The target was a TIGR04076 family protein from the Asgard group.

Target sequence: MFEAWKVRVTVIKIFSPEDVFGHELHLPSGQKISKCSLFNEGDEFIIDSVMQQPEGFCGWAWRDLYKDIAVLFFGGNFAMGPGIQYTSCTDGKKPVCFKLERLEERATSGY

Starting minibinder: FNPDLTHEQQKAITVRFFDEEGMLAQRDYMEGFVDDLIQTATLTSRQFFEVIAAAAYDVLGGDEELFERFKEDFN

All structures and outcomes here came from computational prediction, and none was measured at the bench.

## Mutant 1: Q47R + A55M

This mutant was expected to be a much weaker binder than its parent, the starting design. In binder helix 3, Gln47 had rested against target Gly75 and hydrogen-bonded to its backbone, while Ala55 had only grazed target Tyr66. The mutant could not be placed reliably on the target. Longer side chains may have crowded either site, but their effects could not be separated.

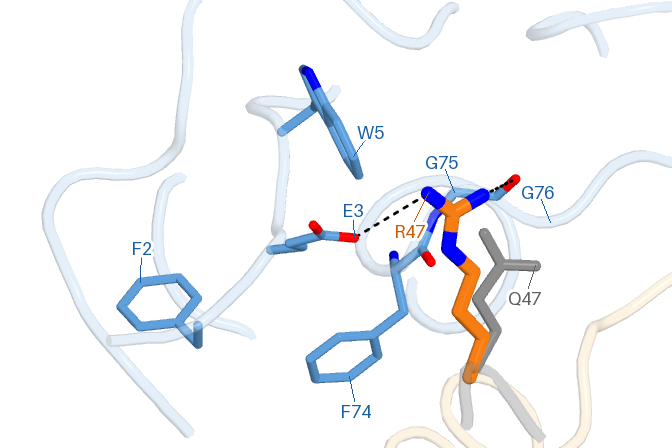
Q47R near target Phe74, Gly75 and Gly76, with the old side chain in gray, the new one in orange and target residues in blue. Only one of the repeated predictions is pictured each time, with dashes for its possible hydrogen bonds; the text follows the consensus of the predictions, so the two can differ.

## Mutant 2: D58L

D58L left the expected binding about unchanged. Asp58, in binder helix 3, had no lasting contact, whereas leucine lay against target Met51 and Tyr66. Meanwhile, binder Phe67 in helix 4 lost contact with target Tyr111, perhaps offsetting the new hydrophobic packing. The parent was kept.

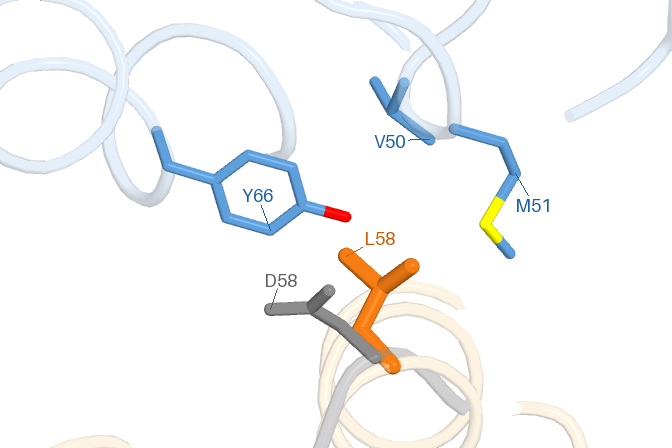
D58L with target Val50, Met51 and Tyr66.

## Mutant 3: E50P + A54P

A far weaker binder was expected from this pair. Binder Glu50 had packed against target Phe2 and Phe74, and binder Ala54 against target Phe74 and Tyr111. No dependable binding arrangement emerged for the mutant. Proline lacks the backbone NH that a helix needs, so the edits probably distorted helix 3 where it met these aromatic rings.

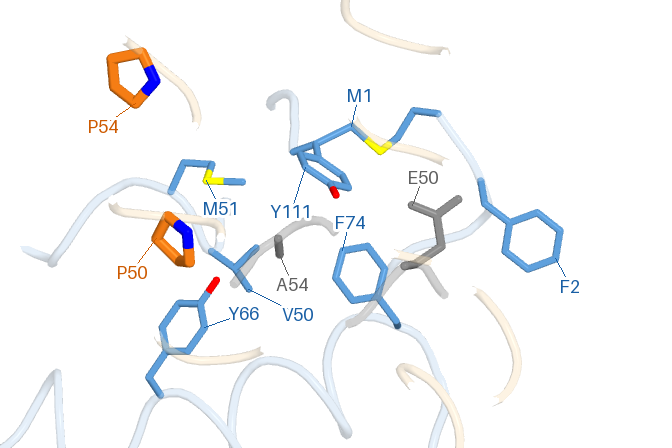
E50P + A54P overlaid on the parent's pose, near target Phe2, Phe74 and Tyr111.

## Mutant 4: R46E + Y57A

With R46E + Y57A, the design was expected to bind about as well as the parent, which stayed in place. In binder helix 3, Arg46 had brushed target Phe2, and glutamate made no persistent contact. Replacing binder Tyr57 with alanine reduced its packing on target Met51 to a light touch. The ring appeared dispensable, at least alongside Glu46.

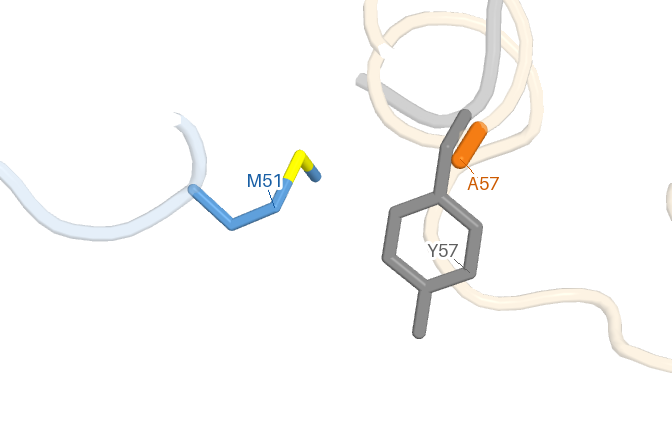
Y57A beside target Met51.

## Mutant 5: D4N

Expected binding was essentially the same after D4N. Neither aspartate nor asparagine in this binder loop held a contact with the target, so removing the charge plausibly mattered little. The edit was not kept.

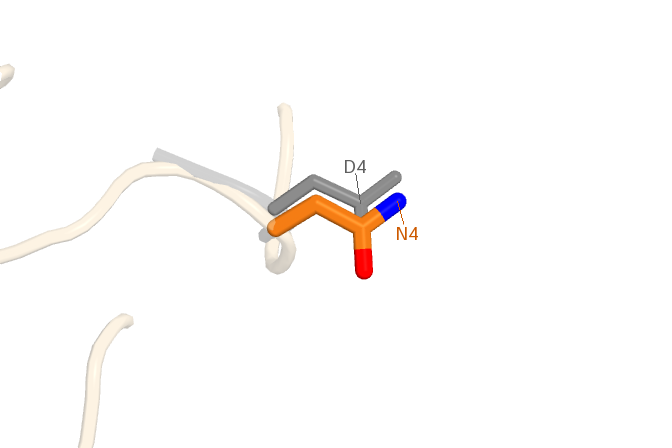
D4N, with no target residue near enough to draw.

## Mutant 6: L37E

L37E was expected to make a much weaker binder. Leu37, in binder helix 2, had packed against target Lys67, and the mutant's placement was uncertain. Glutamate might seem a natural partner for lysine, but much of a lysine side chain is hydrocarbon. Leucine probably suited that nonpolar stretch, where a carboxylate would be costly to bury.

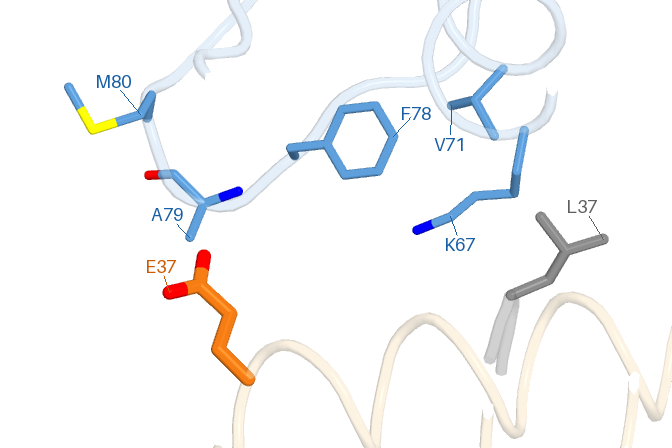
L37E overlaid on the parent's pose, near target Lys67, Val71 and Phe78.

## Mutant 7: A41G + V51A

Together, these edits gave what was expected to be a far weaker binder. Ala41, in the binder loop after helix 2, had touched target Val71 and Phe78. Binder Val51 in helix 3 had sat against target Ala70, Val71 and Phe74. No trustworthy complex was predicted after the edits. Both removed carbon from around target Val71, likely leaving that hydrophobic patch poorly covered, though neither was tested alone.

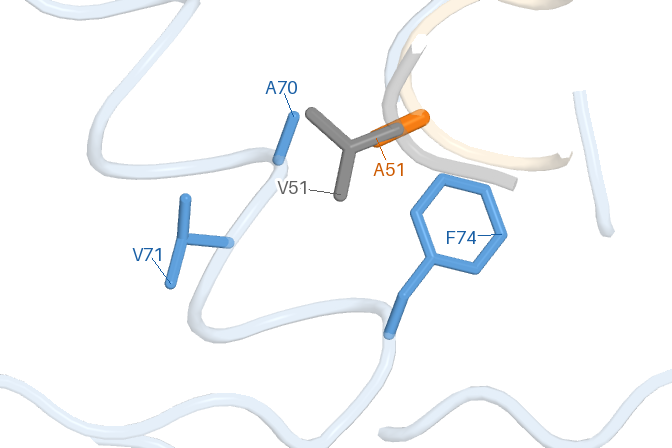
V51A with target Ala70, Val71 and Phe74.

## Mutant 8: F33D

The F33D mutant was expected to bind much more weakly. Phe33 in binder helix 2 had lain against target Tyr66 and Lys67, and with aspartate the model found no convincing fit. A short, charged side chain presumably could not replace the ring's broad nonpolar surface, even with a lysine nearby.

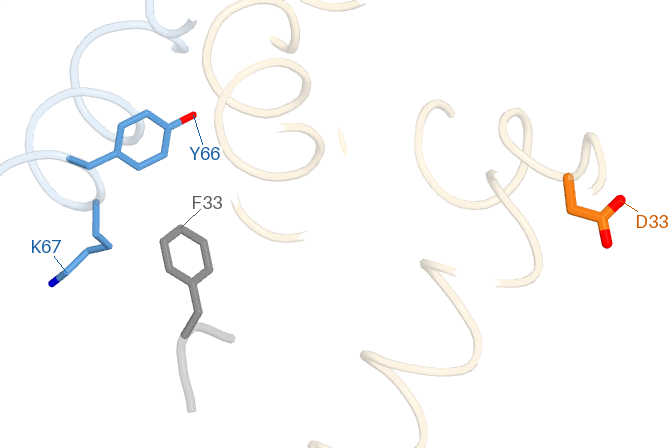
F33D overlaid on the parent's pose, beside target Tyr66 and Lys67.

## Mutant 9: D36T + E50F

This combination was expected to be a weaker binder. Asp36 in binder helix 2 had formed a salt bridge with target Lys67. Threonine merely packed against the lysine, and the hydrogen bond from binder Thr40 to that lysine also disappeared. Binder Phe50 kept contact with target Phe74 but, unlike glutamate, missed target Phe2. Losses at either site could have contributed.

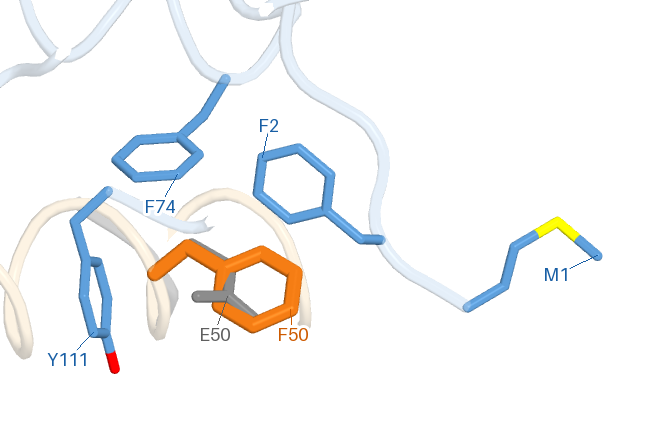
E50F near target Phe2, Phe74 and Tyr111.

## Mutant 10: R46M

A weaker binder was expected from R46M. Binder Arg46 had only skimmed target Phe2, and methionine formed no stable contact. So small a difference in contacts did not explain the outcome.

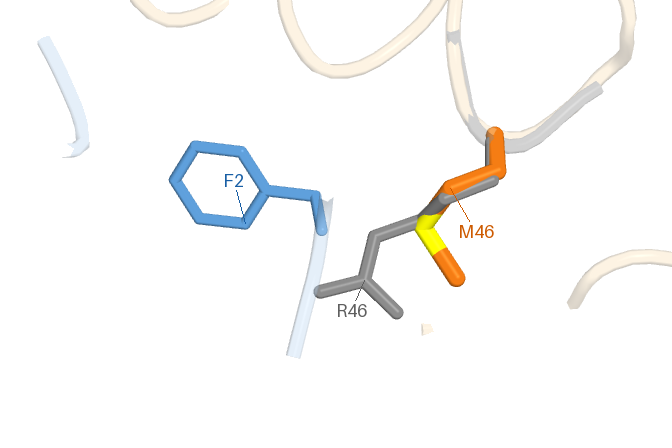
R46M beside target Phe2.

## Mutant 11: V51I + A55L

These helix 3 edits were expected to yield a weaker binder. Binder Ile51 retained valine's contacts with target Ala70, Val71 and Phe74, and binder Leu55 packed on target Tyr66, which alanine had scarcely reached. However, Leu43 in the binder loop came away from target Val71 and Gly76. The added bulk may have shifted the helix enough to disturb that loop.

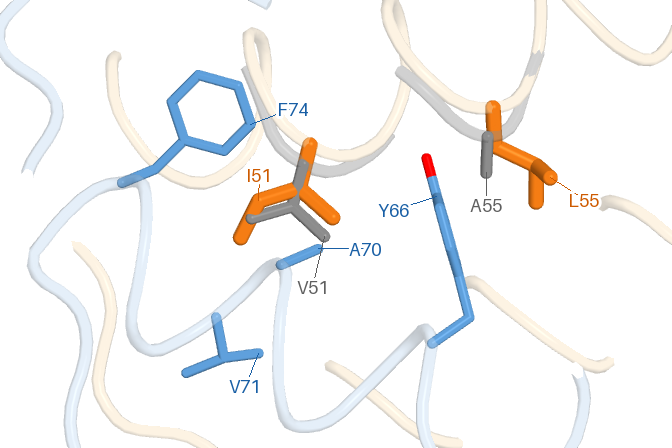
V51I + A55L with target Tyr66, Ala70, Val71 and Phe74.

## Mutant 12: F33L + E50F

Relative to the parent, this mutant was expected to be a weaker binder. Where binder Phe33 had packed against target Tyr66 and Lys67, leucine only brushed the lysine. Binder Phe50 again touched target Phe74 without reaching Phe2. Leucine seemed a poor substitute for the ring, but E50F, shared with mutant 9, could also have been responsible.

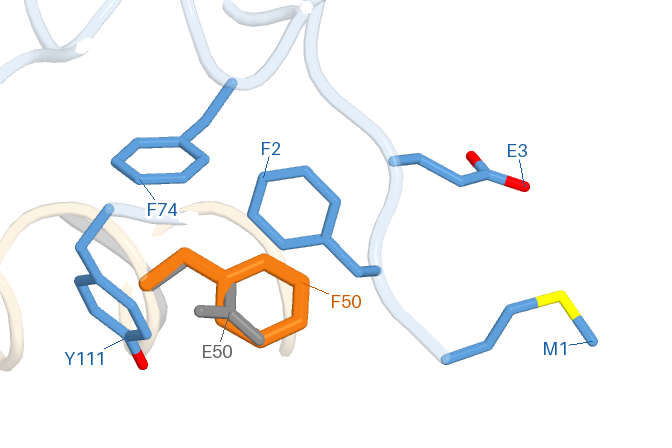
E50F near target Met1, Phe2, Phe74 and Tyr111.

## Mutant 13: D36W

D36W was expected to produce a weaker binder. Tryptophan spread across target Lys67, Asp68 and Phe78, at the price of aspartate's salt bridge to Lys67. Binder Leu37 and Thr40 also lost their packing and hydrogen bond, respectively, with that lysine, and binder Phe33 left target Tyr66. The large ring apparently disrupted more than it added.

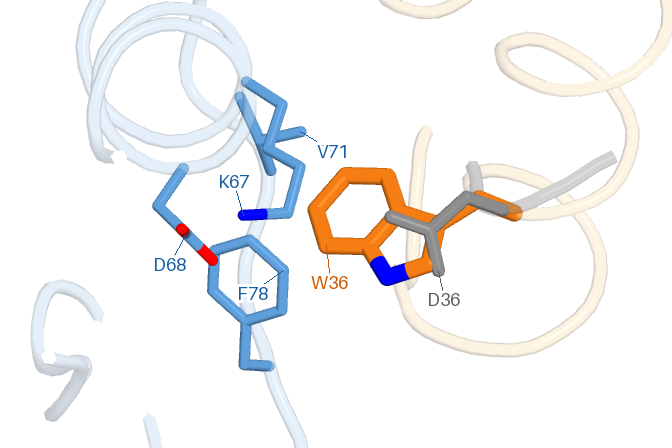
D36W with target Lys67, Asp68, Val71 and Phe78.

## Mutant 14: R46E + Y57K

This mutant was expected to be a stronger binder, and it became the parent. Binder Glu46 gave up arginine's faint touch on target Phe2, while binder Lys57 packed against target Met51 as tyrosine had. Binder Phe67 lost contact with target Tyr111. Mutant 4 differed only in having alanine at 57, which suggested that lysine mattered, at least alongside Glu46. Its long chain could cover the methionine, although the contacts did not explain an advantage over tyrosine.

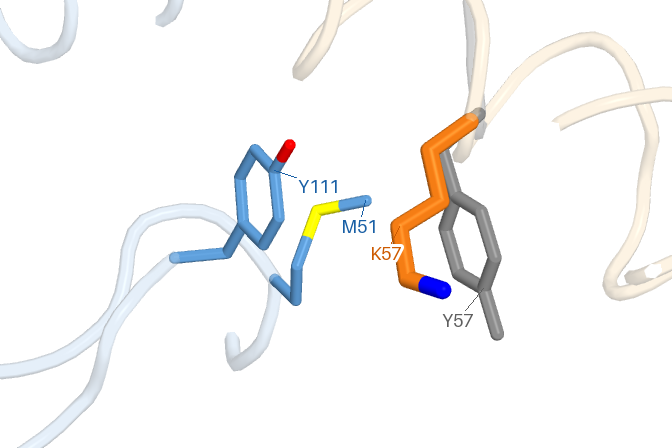
Y57K with target Met51 and Tyr111.

## Mutant 15: E50N

With E50N, a stronger binder was expected, and the edit was carried forward. Asparagine preserved glutamate's packing against target Phe2 and Phe74, and binder Ala53 gained contact with target Tyr111. A shorter, neutral side chain may have been easier to accommodate against these rings, letting helix 3 settle closer.

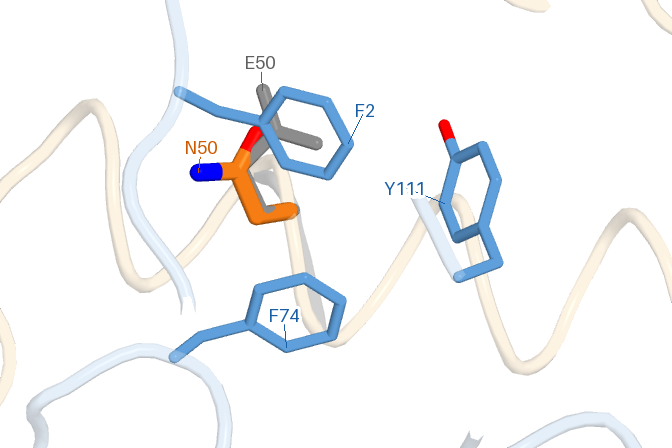
E50N with target Phe2, Phe74 and Tyr111.

## Mutant 16: A25E

A25E was expected to make neither a stronger nor a weaker binder, so the parent was retained. This helix 2 position had no sustained contact with the target as alanine or glutamate, consistent with its tolerating a charge.

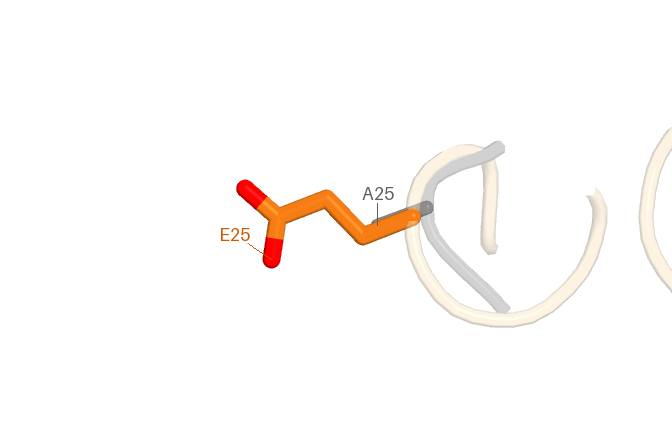
A25E, with no target residue in drawing range.

## Mutant 17: Q47Y

The expectation for Q47Y was a much weaker binder. Binder Gln47 had packed on target Gly75 and hydrogen-bonded to its backbone, whereas the tyrosine mutant had no well-defined position on the target. A rigid ring probably could not reproduce the amide's fit against this loop. The result also made Q47R a plausible contributor in mutant 1.

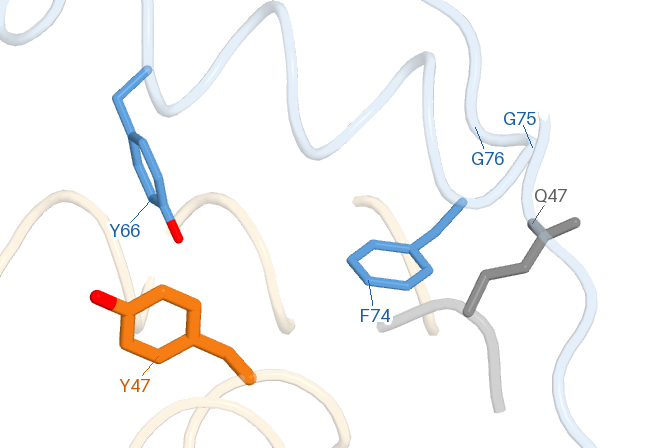
Q47Y overlaid on the parent's pose, near target Phe74, Gly75 and Gly76.

## Mutant 18: D36Q + E46R

These edits were expected to give a weaker binder. Binder Gln36 touched target Lys67 but could not form aspartate's salt bridge, and binder Thr40 again lost its hydrogen bond to the lysine. Restoring binder Arg46 removed glutamate's marginal contacts with target Met1 and Phe2. The reversion could not be ruled out as a cause, but every replacement of Asp36 had broken the same polar interactions, suggesting that the aspartate held the lysine in position.

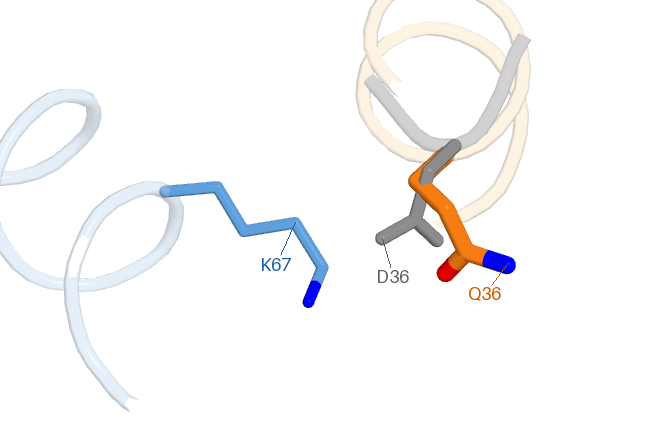
D36Q beside target Lys67.

## Mutant 19: A54S + D58L

The A54S + D58L mutant was expected to be a stronger binder and replaced the parent. Binder Ser54 kept alanine's packing against target Phe74 and Tyr111 and added a hydrogen bond to target Tyr66. Binder Leu58 packed on target Met51, which aspartate had hardly touched, and on Tyr66. Binder Ala53 lost contact with target Tyr111. D58L alone had made little difference, hinting at a role for the serine, but that test used an earlier parent and the edits may have cooperated.

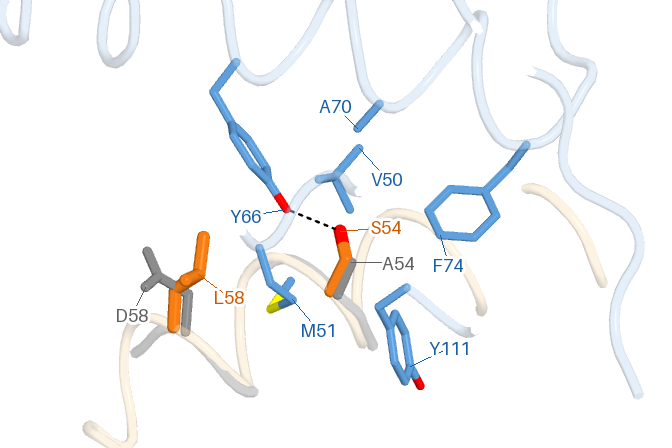
A54S + D58L with target Met51, Tyr66, Phe74 and Tyr111.

## What the predictions favored

The best design was mutant 19, carrying R46E + E50N + A54S + Y57K + D58L. It had a confidently predicted interface and was expected to be a much stronger binder than the starting design.

Final sequence: FNPDLTHEQQKAITVRFFDEEGMLAQRDYMEGFVDDLIQTATLTSEQFFNVIASAAKLVLGGDEELFERFKEDFN

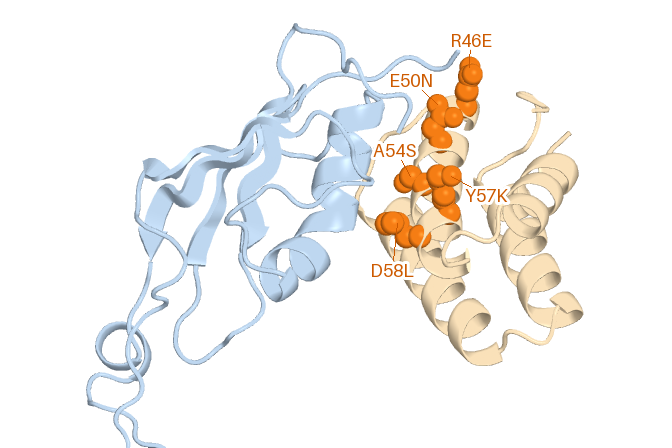
The whole final complex, with the target in pale blue, the binder in pale orange and side chains that differ from the start as orange spheres.

Around target Tyr66 and Lys67, the predictions favored an aromatic ring at binder position 33, a nonpolar leucine at 37 and aspartate at 36, whose salt bridge to the lysine was accompanied by a hydrogen bond from binder Thr40. Binder Ala41, Leu43 and Val51 covered the hydrophobic patch around target Val71. Against the neighboring target loop, binder Thr42 made a backbone-to-backbone hydrogen bond with Asn77, and binder Gln47 offered its amide to the backbone of Gly75.

The predicted gains all came from binder helix 3. They favored a compact, neutral asparagine at 50 against target Phe2 and Phe74, and lysine at 57 against target Met51, tested with glutamate at 46. They also favored the pairing of a small hydrogen-bonding serine at 54 with leucine at 58 around target Tyr66.

The predictions argued against acids at binder positions 33 and 37, replacing Asp36, tyrosine at 47, methionine at 46 and prolines in helix 3. Trimming positions 41 and 51 together, enlarging 51 and 55 together, and both combinations containing Phe50 were also disfavored.